Client: The target is the CRISPR-associated endoribonuclease Cas2 from Thermus.

Target sequence: MAKRLYAVAYDIPDDTRRIKLANLLKSYGERVQLSVFECYLDEKLLEDLRARARRLLDLGQDALRIYPVAGRVEVLGVGPLPSPRELAVV

Starting nanobody, numbered sequentially along the chain: QVQLQESGGGLVQAGGSLRLSCAASGSTYSILITGWYRQAPGKEREFVAGIAIGGKTDYADSVKGRFTISRDNAKNTVYLQMNSLKPEDTAVYYCAVQVDPGYGSSFSDEKGYQYWGQGTQVTVSS

The predicted pose of the binder on its target:
């Protein structure tokens, strides 16, 4: 199956769950903004990501949106953000 | 309970090649990251290469350009192709996997790897 690009955006109030979801998403793709990842996924990887996210999330408090990207991504400003660990290197 | 089986180690002359395999079984979760580490006698275990479920890879500086990590999803197996081998590459090579997300996110963070293989010996003679 061919991979396609997905934008994965989240809003998670709890620090622990938010860090764990971000770390999960780093395995699938690239962080492009603080709470947005871009992931190239085929159908099997997408289902795998969905199943794992459901286990991490508190579905009563957290939000996760997965958008298939149908065209070119227009970028204004800087490109993908480095991870928080990379930004904290002194 | 994840079980890892390394194979492909052995004795090879300098300049030669070997391909290591790491076959994983028993996981109820997809493996997020597979990494290769090595430990030579009297030295600390060190990161060699890693591959994430999404395809991103990373390598130690000492092996860049000589080693290639890859994954066959159909076989749930990760390979380490080792070319242009040097005596300094002599070590026990361990594969390891990250199954759960943790607070660490780098390929080289040993604390993120939850399951480790028993190791396979690679010996490079001059």
């Amino acid at each position: 199956m061919a991979k396609r690009l997905y934008a994965v955006a989240y809003d998670i109030p709890d620090d622990t769950r938010r860090i764990k979801l971000a770390n999960l998403l780093k395995s699938y793709g690239e962080r492009v903004q603080l709470s947005v990842f871009e992931c190239y996924l085929d159908e099997k990887l997408l289902e795998d990501l969905r199943a794992r996210a459901r286990r991490l999330l508190d579905l009563g408090q957290d939000a996760l949106r997965i958008y298939p990207v149908a065209g070119r991504v227009e970028v204004l400003g800087v490109g993908p953000l480095p991870s928080p660990r990379e930004l904290a290197v002194v | 309970q994840v079980q890892l089986q390394e194979s492909g180690g052995g004795l090879v002359q300098a300049g030669g090649s070997l391909r290591l395999s790491c076959a994983a079984s028993g996981s109820t979760y997809s493996i997020l990251i597979t990494g290769w580490y090595r430990q030579a006698p009297g030295k600390e275990r060190e990161f060699v290469a890693g591959i994430a479920i999404g395809g991103k890879t990373d390598y130690a500086d000492s092996v860049k350009g000589r080693f290639t990590i890859s994954r066959d999803n159909a076989k749930n197996t990760v390979y380490l192709q080792m070319n242009s081998l040097k005596p300094e590459d002599t070590a026990v090579y361990y594969c390891a996997v990250q199954v759960d997300p943790g607070y660490g996110s780098s390929f080289s963070d040993e604390k993120g790897y939850q399951y480790w293989g028993q190791g396979t010996q690679v010996t490079v003679s001059s």

Consultant: Every structure and outcome here is a computed prediction, with no measured affinity behind it.

Client: Is there any binding benefit from I53Q in the binder's CDR2?

Consultant: None. It's predicted to be a large liability. In the starting design, our first parent, I53 rests against the target's S27, Y28 and L45. With glutamine, no reliable binding arrangement emerges. A polar amide probably suits that largely hydrophobic patch poorly, so isoleucine stays.

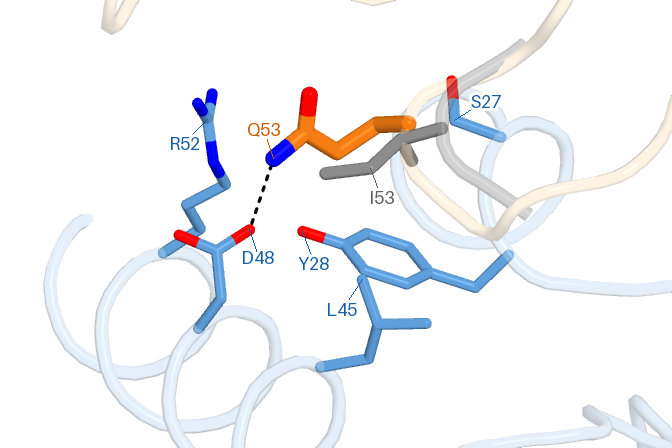
I53Q near target S27, Y28, L45, D48 and R52, with the old side chain gray, the new one orange and target residues blue. Here and below, any dashes link polar atoms that lie close in one sampled model; the description keeps to bonds found in a majority of the models.

Client: Will I53F let the binder engage the target more strongly?

Consultant: No, far less strongly, by the prediction. The fit of I53 against target S27, Y28 and L45 gives way to an uncertain placement of the whole binder. Phenylalanine is hydrophobic too, so I infer that shape also matters: a flat ring may not fit where a branched chain does.

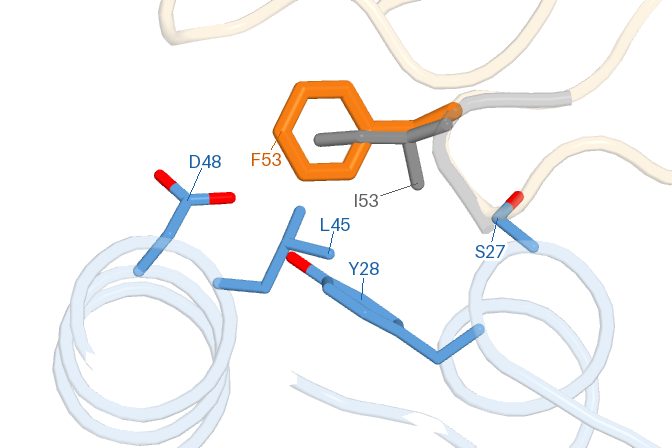
I53F beside target S27, Y28, L45 and D48.

Client: Does pairing G54A in CDR2 with S105G in CDR3 cost us anything in binding?

Consultant: No, it gains predicted binding. A54 keeps glycine's backbone hydrogen bond with target S27, adds one to target K3, and brings its methyl group against target Y28. G105 gives up serine's hydrogen bond and packing with target K26, and only grazes that residue and N23. The added packing could explain the gain, but neither change is tested alone. Both go into the new parent.

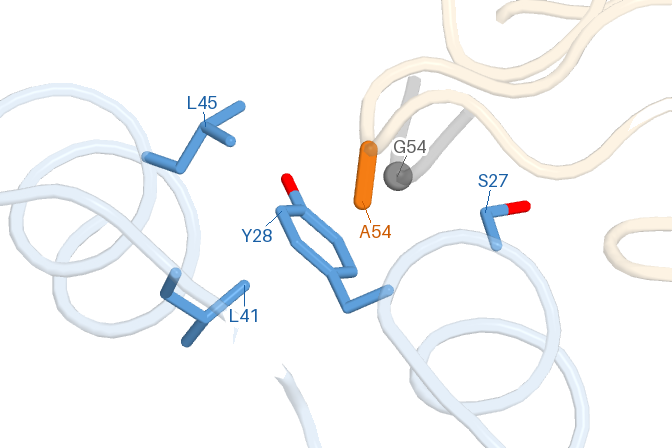
G54A with target S27, Y28, L41 and L45.

Client: What happens to binding if we go with P101V and G105R, both in CDR3?

Consultant: Predicted binding gets much weaker. In the parent, P101 lies against target L24, and G105 skims target N23 and K26. The variant has no dependable docked structure. Losing proline may loosen the loop, or arginine may sit badly near the positive K26; the pair can't tell us which.

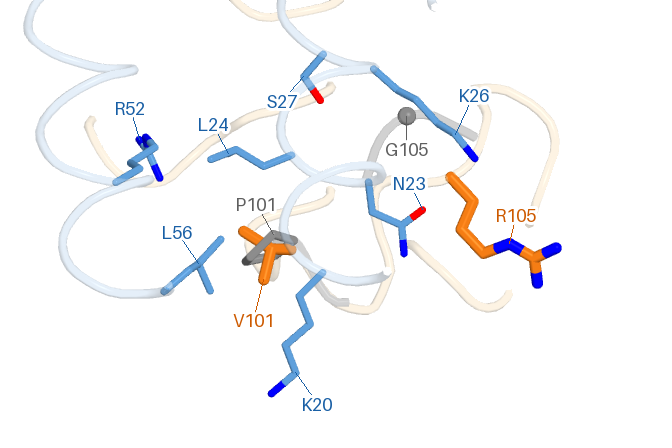
P101V and G105R with target K20, N23, L24, K26, S27, R52 and L56.

Client: Would the variant with P101A and G105A bind less well than the parent?

Consultant: Yes, less well in the prediction. A101 still meets target L24, and A105 only brushes target N23, K26 and S27. Elsewhere, the backbone hydrogen bond to target R52 passes from binder V99 to Y29, while Y29 leaves target R55 and binder L32 leaves target Y28. Proline and glycine both have unusual backbone preferences, so replacing them may alter how the loop seats the binder.

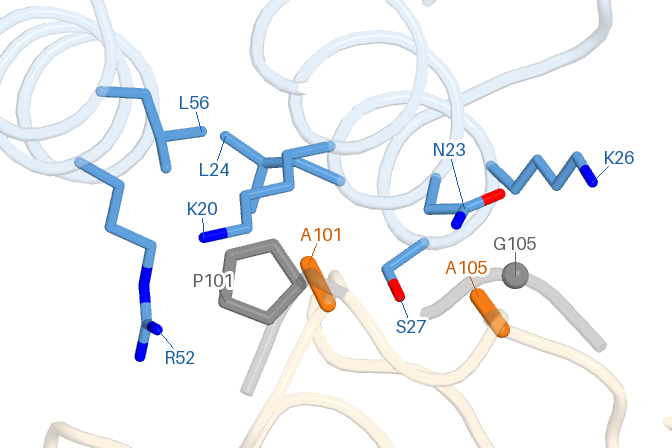
P101A and G105A with target K20, N23, L24, K26, S27, R52 and L56.

Client: True or false: I53H would cost the binder some of its binding.

Consultant: True, much of the predicted binding is lost. Isoleucine's contacts with target S27, Y28 and L45 give way to a complex too uncertain to interpret. Histidine is both polar and ring-shaped. Together with glutamine and phenylalanine, it suggests this spot prefers a branched aliphatic side chain.

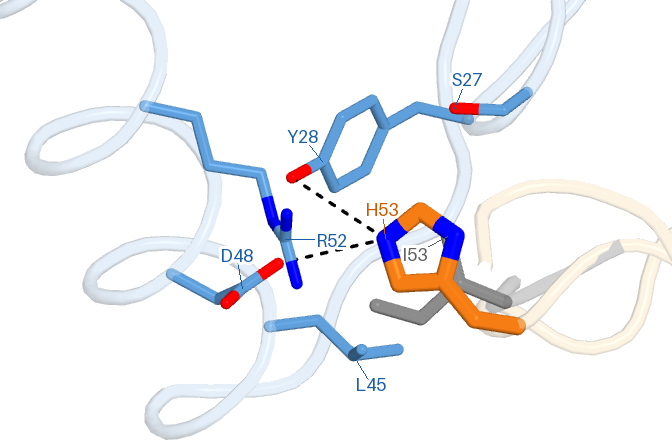
I53H among target S27, Y28, L45, D48 and R52.

Client: Any binding benefit from S106G in CDR3?

Consultant: Yes, a predicted benefit. S106 has no consistent contact with the target, and G106 only just reaches target K26, while binder Y29 loses its packing against target R55. Those contacts don't explain the gain. Perhaps glycine lets the loop bend more comfortably. S106G joins the parent.

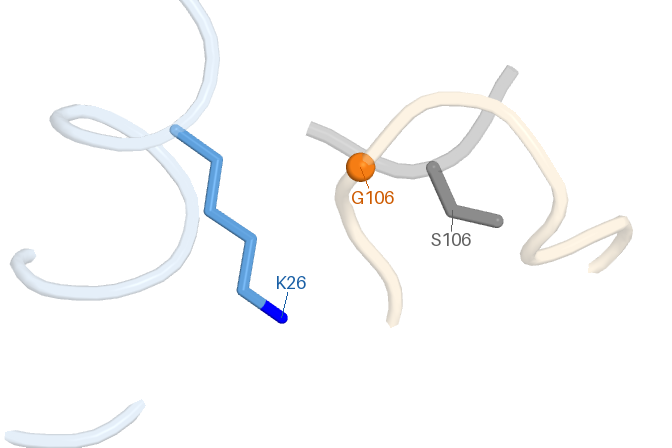
S106G near target K26.

Client: Will L32Y in CDR1, together with G102N in CDR3, let the binder engage more strongly?

Consultant: No, the prediction is for far weaker engagement. The parent's L32 nestles among target L24, S27, Y28 and R52, and the backbone of G102 hydrogen-bonds to target N23. The variant finds no convincing position on the target. Tyrosine could crowd leucine's space, or asparagine could disturb the loop; their effects aren't separated.

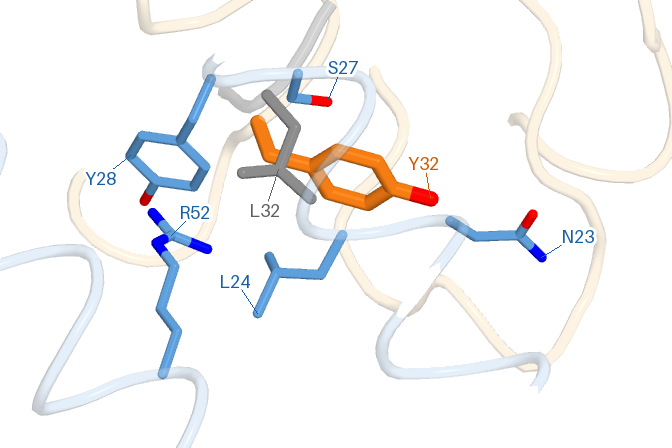
L32Y with target N23, L24, S27, Y28 and R52.

Client: Does L32V cost us anything in binding?

Consultant: Yes, the predicted loss is large. Leucine spans target L24, S27, Y28 and R52, whereas valine yields no trustworthy complex. Valine is hydrophobic but shorter, and branches closer to the backbone, so it probably can't fill the same space between the target's helices.

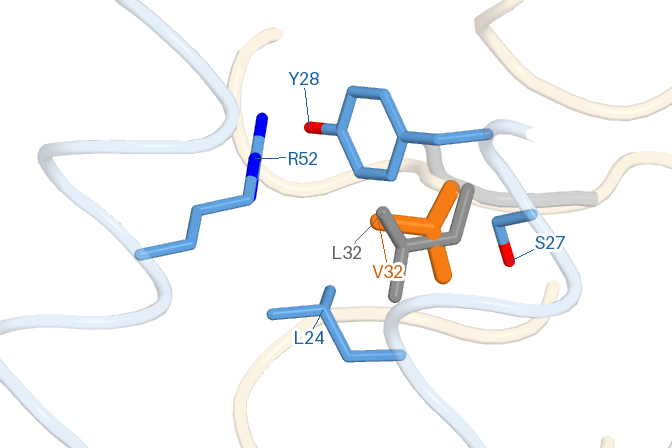
L32V facing target L24, S27, Y28 and R52.

Client: What happens to binding if we go with A52F in CDR2?

Consultant: It's predicted to get weaker. A52 touches target S27, and the ring of F52 reaches K26 as well. But CDR3 rearranges. Binder P101 gains contact with target N23, Y103 trades target T16 and I19 for K20, and G104 loses its backbone hydrogen bond to N23. The extra bulk seems to disturb more than it contributes.

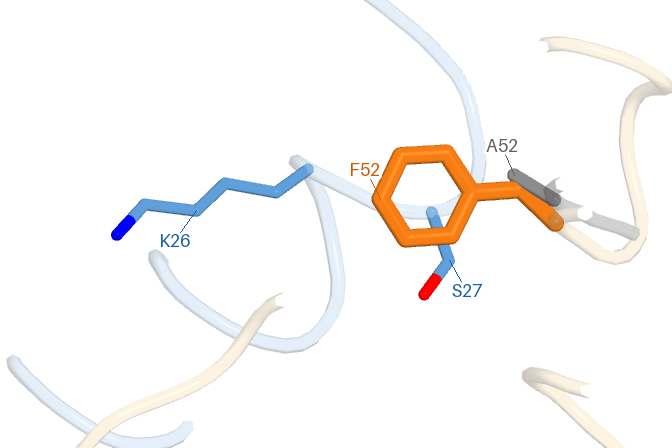
A52F beside target K26 and S27.

Client: Would the G102F variant bind less well than the parent?

Consultant: Yes, it's expected to bind less well. Glycine's backbone hydrogen bond to target N23 is replaced by ring contacts with target T16 and K20. Binder P101 takes up the bond to N23 but leaves target L56. Hydrogen bonds from binder V99 to target R52 and from binder Y103 to target T16 also go. Making room for the ring may pull the loop off its other supports.

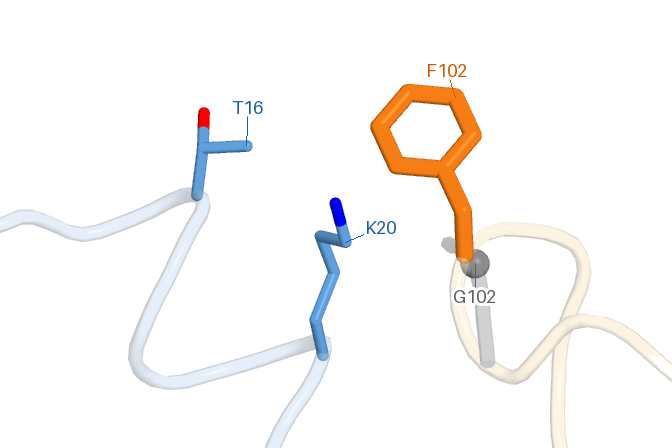
G102F with target T16 and K20.

Client: True or false: P101A with Y103F, both in CDR3, would cost some binding.

Consultant: True, binding is lost in the prediction. Proline lies against target K20, L24 and L56, while A101 makes no lasting contact. F103 keeps the backbone bond to target N23 but, lacking the hydroxyl, loses the hydrogen bond to T16, and its packing moves from T16 and I19 to K20. Binder L32 also slips off target S27 and Y28. New salt bridges from binder D100 to target R52 and R55 evidently don't compensate. Either change could be responsible.

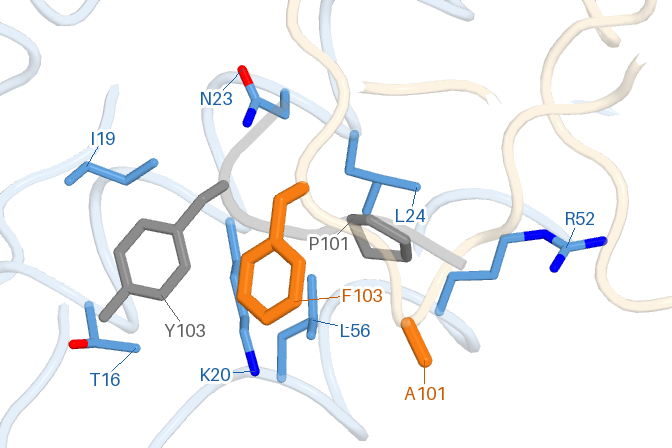
P101A and Y103F with target T16, I19, K20, N23, L24, R52 and L56.

Client: Any binding benefit from P101W?

Consultant: None, it's a predicted liability. Tryptophan keeps proline's contacts with target L24 and L56 and exchanges K20 for R55. Binder I31 and D100 gain backbone bonds to target R52, and D100 pairs with R55, but binder V99 and G102 lose their backbone bonds to R52 and N23. With proline replaced on its own here, I infer that its compact, rigid ring helps shape the loop.

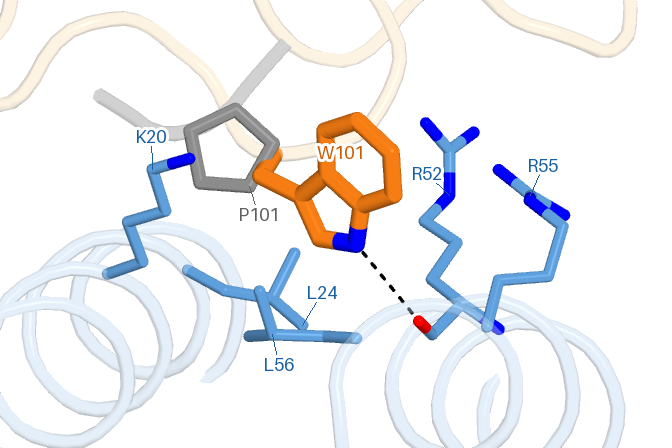
P101W with target K20, L24, R52, R55 and L56.

Client: Will L32F let the binder engage the target more strongly?

Consultant: No, it's modelled as engaging far less strongly. Leucine's fit among target L24, S27, Y28 and R52 is replaced by no credible binding mode. Since both the smaller valine and the larger phenylalanine fare badly, this space seems to select for leucine's size and shape.

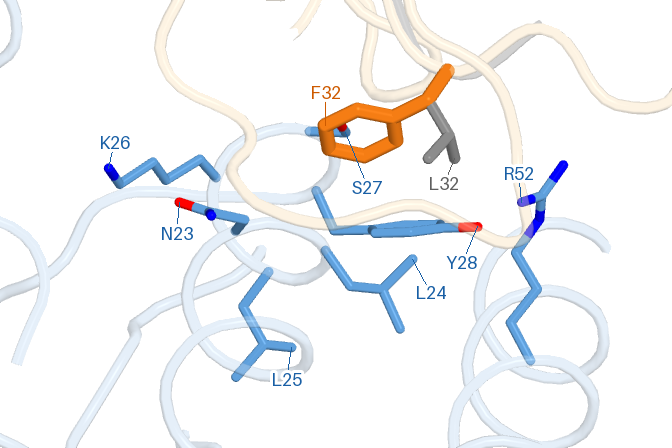
L32F, laid onto the parent's pose, with target N23, L24, L25, K26, S27, Y28 and R52.

Client: Does V99F in CDR3 cost us anything in binding?

Consultant: No cost; predicted binding holds about level. Both residues hydrogen-bond to target R52 through the backbone, which may be why the side chain matters little. Other contacts are exchanged: for instance, binder D100 gains a salt bridge with target R55, while binder A54 loses its bond to target K3. With no clear gain, the parent keeps valine.

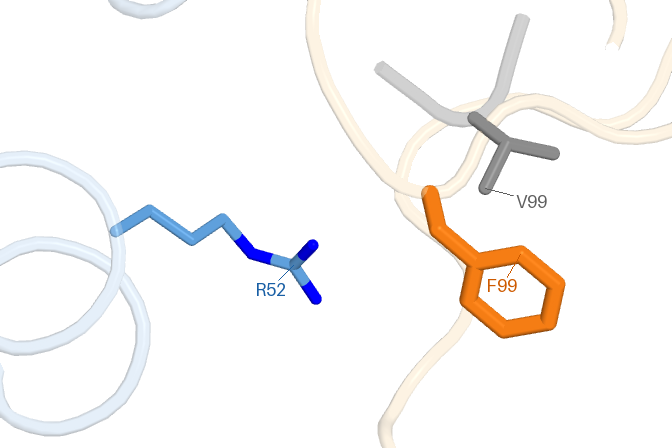
V99F near target R52.

Client: What happens to binding if we go with Y29K in CDR1?

Consultant: It improves in the prediction. Y29 makes only glancing contact with target R52, whereas K29 forms a backbone hydrogen bond to it, and binder S30 and V99 lose theirs. Binder P101 now meets target N23 and takes over G102's backbone bond to it. Nothing here credits lysine's charge; removing the ring may simply let CDR1 settle differently. Y29K is carried forward.

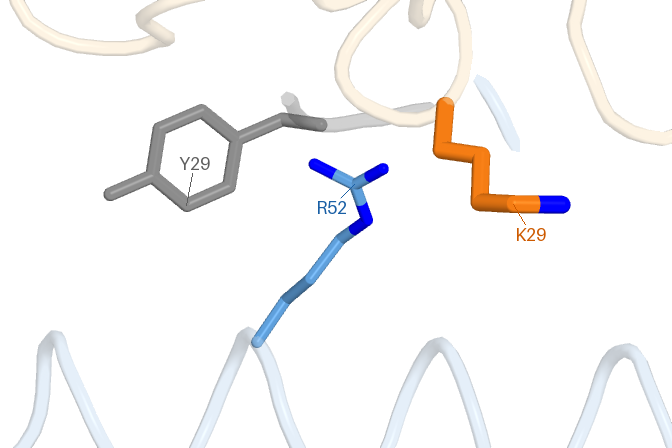
Y29K near target R52.

Client: Would a variant with A54G in CDR2 and Q98R in CDR3 bind less well than the parent?

Consultant: Yes, far less well, as modelled. G54 keeps the backbone bond to target K3 and adds one with S27, but loses alanine's contact with Y28. Neither Q98 nor R98 holds a steady target contact. The binder shifts, and although its I53 gains target L45, its P101 no longer lies against target N23 and L24. The missing methyl may matter, but so may arginine's indirect effect on the loop.

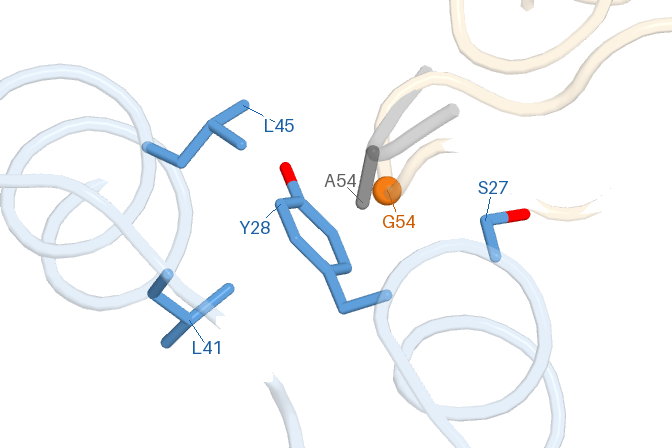
A54G with target S27, Y28, L41 and L45.

Client: True or false: G104D with G105S, both in CDR3, would cost some binding.

Consultant: True, and the predicted loss is large. Both glycines only skirt the target. D104 presses against target N23 and makes a backbone bond to it, while S105 hardly reaches N23. Binder D100 gains salt bridges with target R52 and R55, but binder P101 loses its hold on target N23 and L24. The loop may need glycine at one or both positions to seat that proline.

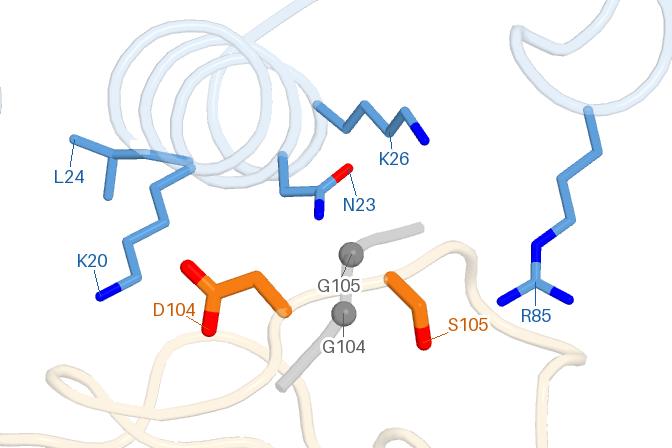
G104D and G105S with target K20, N23, L24, K26 and R85.

Client: Which design comes out best overall?

Consultant: The one carrying Y29K, G54A, S105G and S106G. It's predicted to bind far better than the start, with a confidently modelled interface.

Final sequence: QVQLQESGGGLVQAGGSLRLSCAASGSTKSILITGWYRQAPGKEREFVAGIAIAGKTDYADSVKGRFTISRDNAKNTVYLQMNSLKPEDTAVYYCAVQVDPGYGGGFSDEKGYQYWGQGTQVTVSS

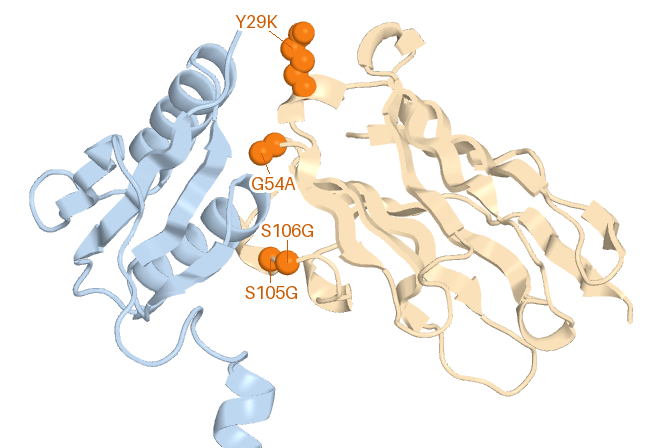
The final complex, with the target pale blue, the binder pale orange and side chains that differ from the start as orange spheres.

Client: So what does this target want from a binder?

Consultant: The predictions favor closely fitted, modestly sized side chains on its helical face. Binder L32 sits among target L24, S27, Y28 and R52, and binder I53 against S27 and Y28; every replacement tried at either position fares far worse. Nearby, they favor alanine at binder 52, against target S27, and at 54, against Y28, though the latter is never tested alone.

In CDR3, they favor proline at 101, against target N23, L24 and L56, and glycine at 102 and 104 to 106, with the evidence for 104 and 105 coming only from paired changes. Around the edge, binder K29 makes a backbone bond to target R52, and binder K56, never varied, forms a salt bridge with target E30.

They argue against aromatic rings at binder 32, 52, 53, 101 and 102, a shorter chain at 32 and polar residues at 53. Position 99 tolerates a ring without benefit. Extra salt bridges to the target's arginines don't appear to make up for disturbing the central packing.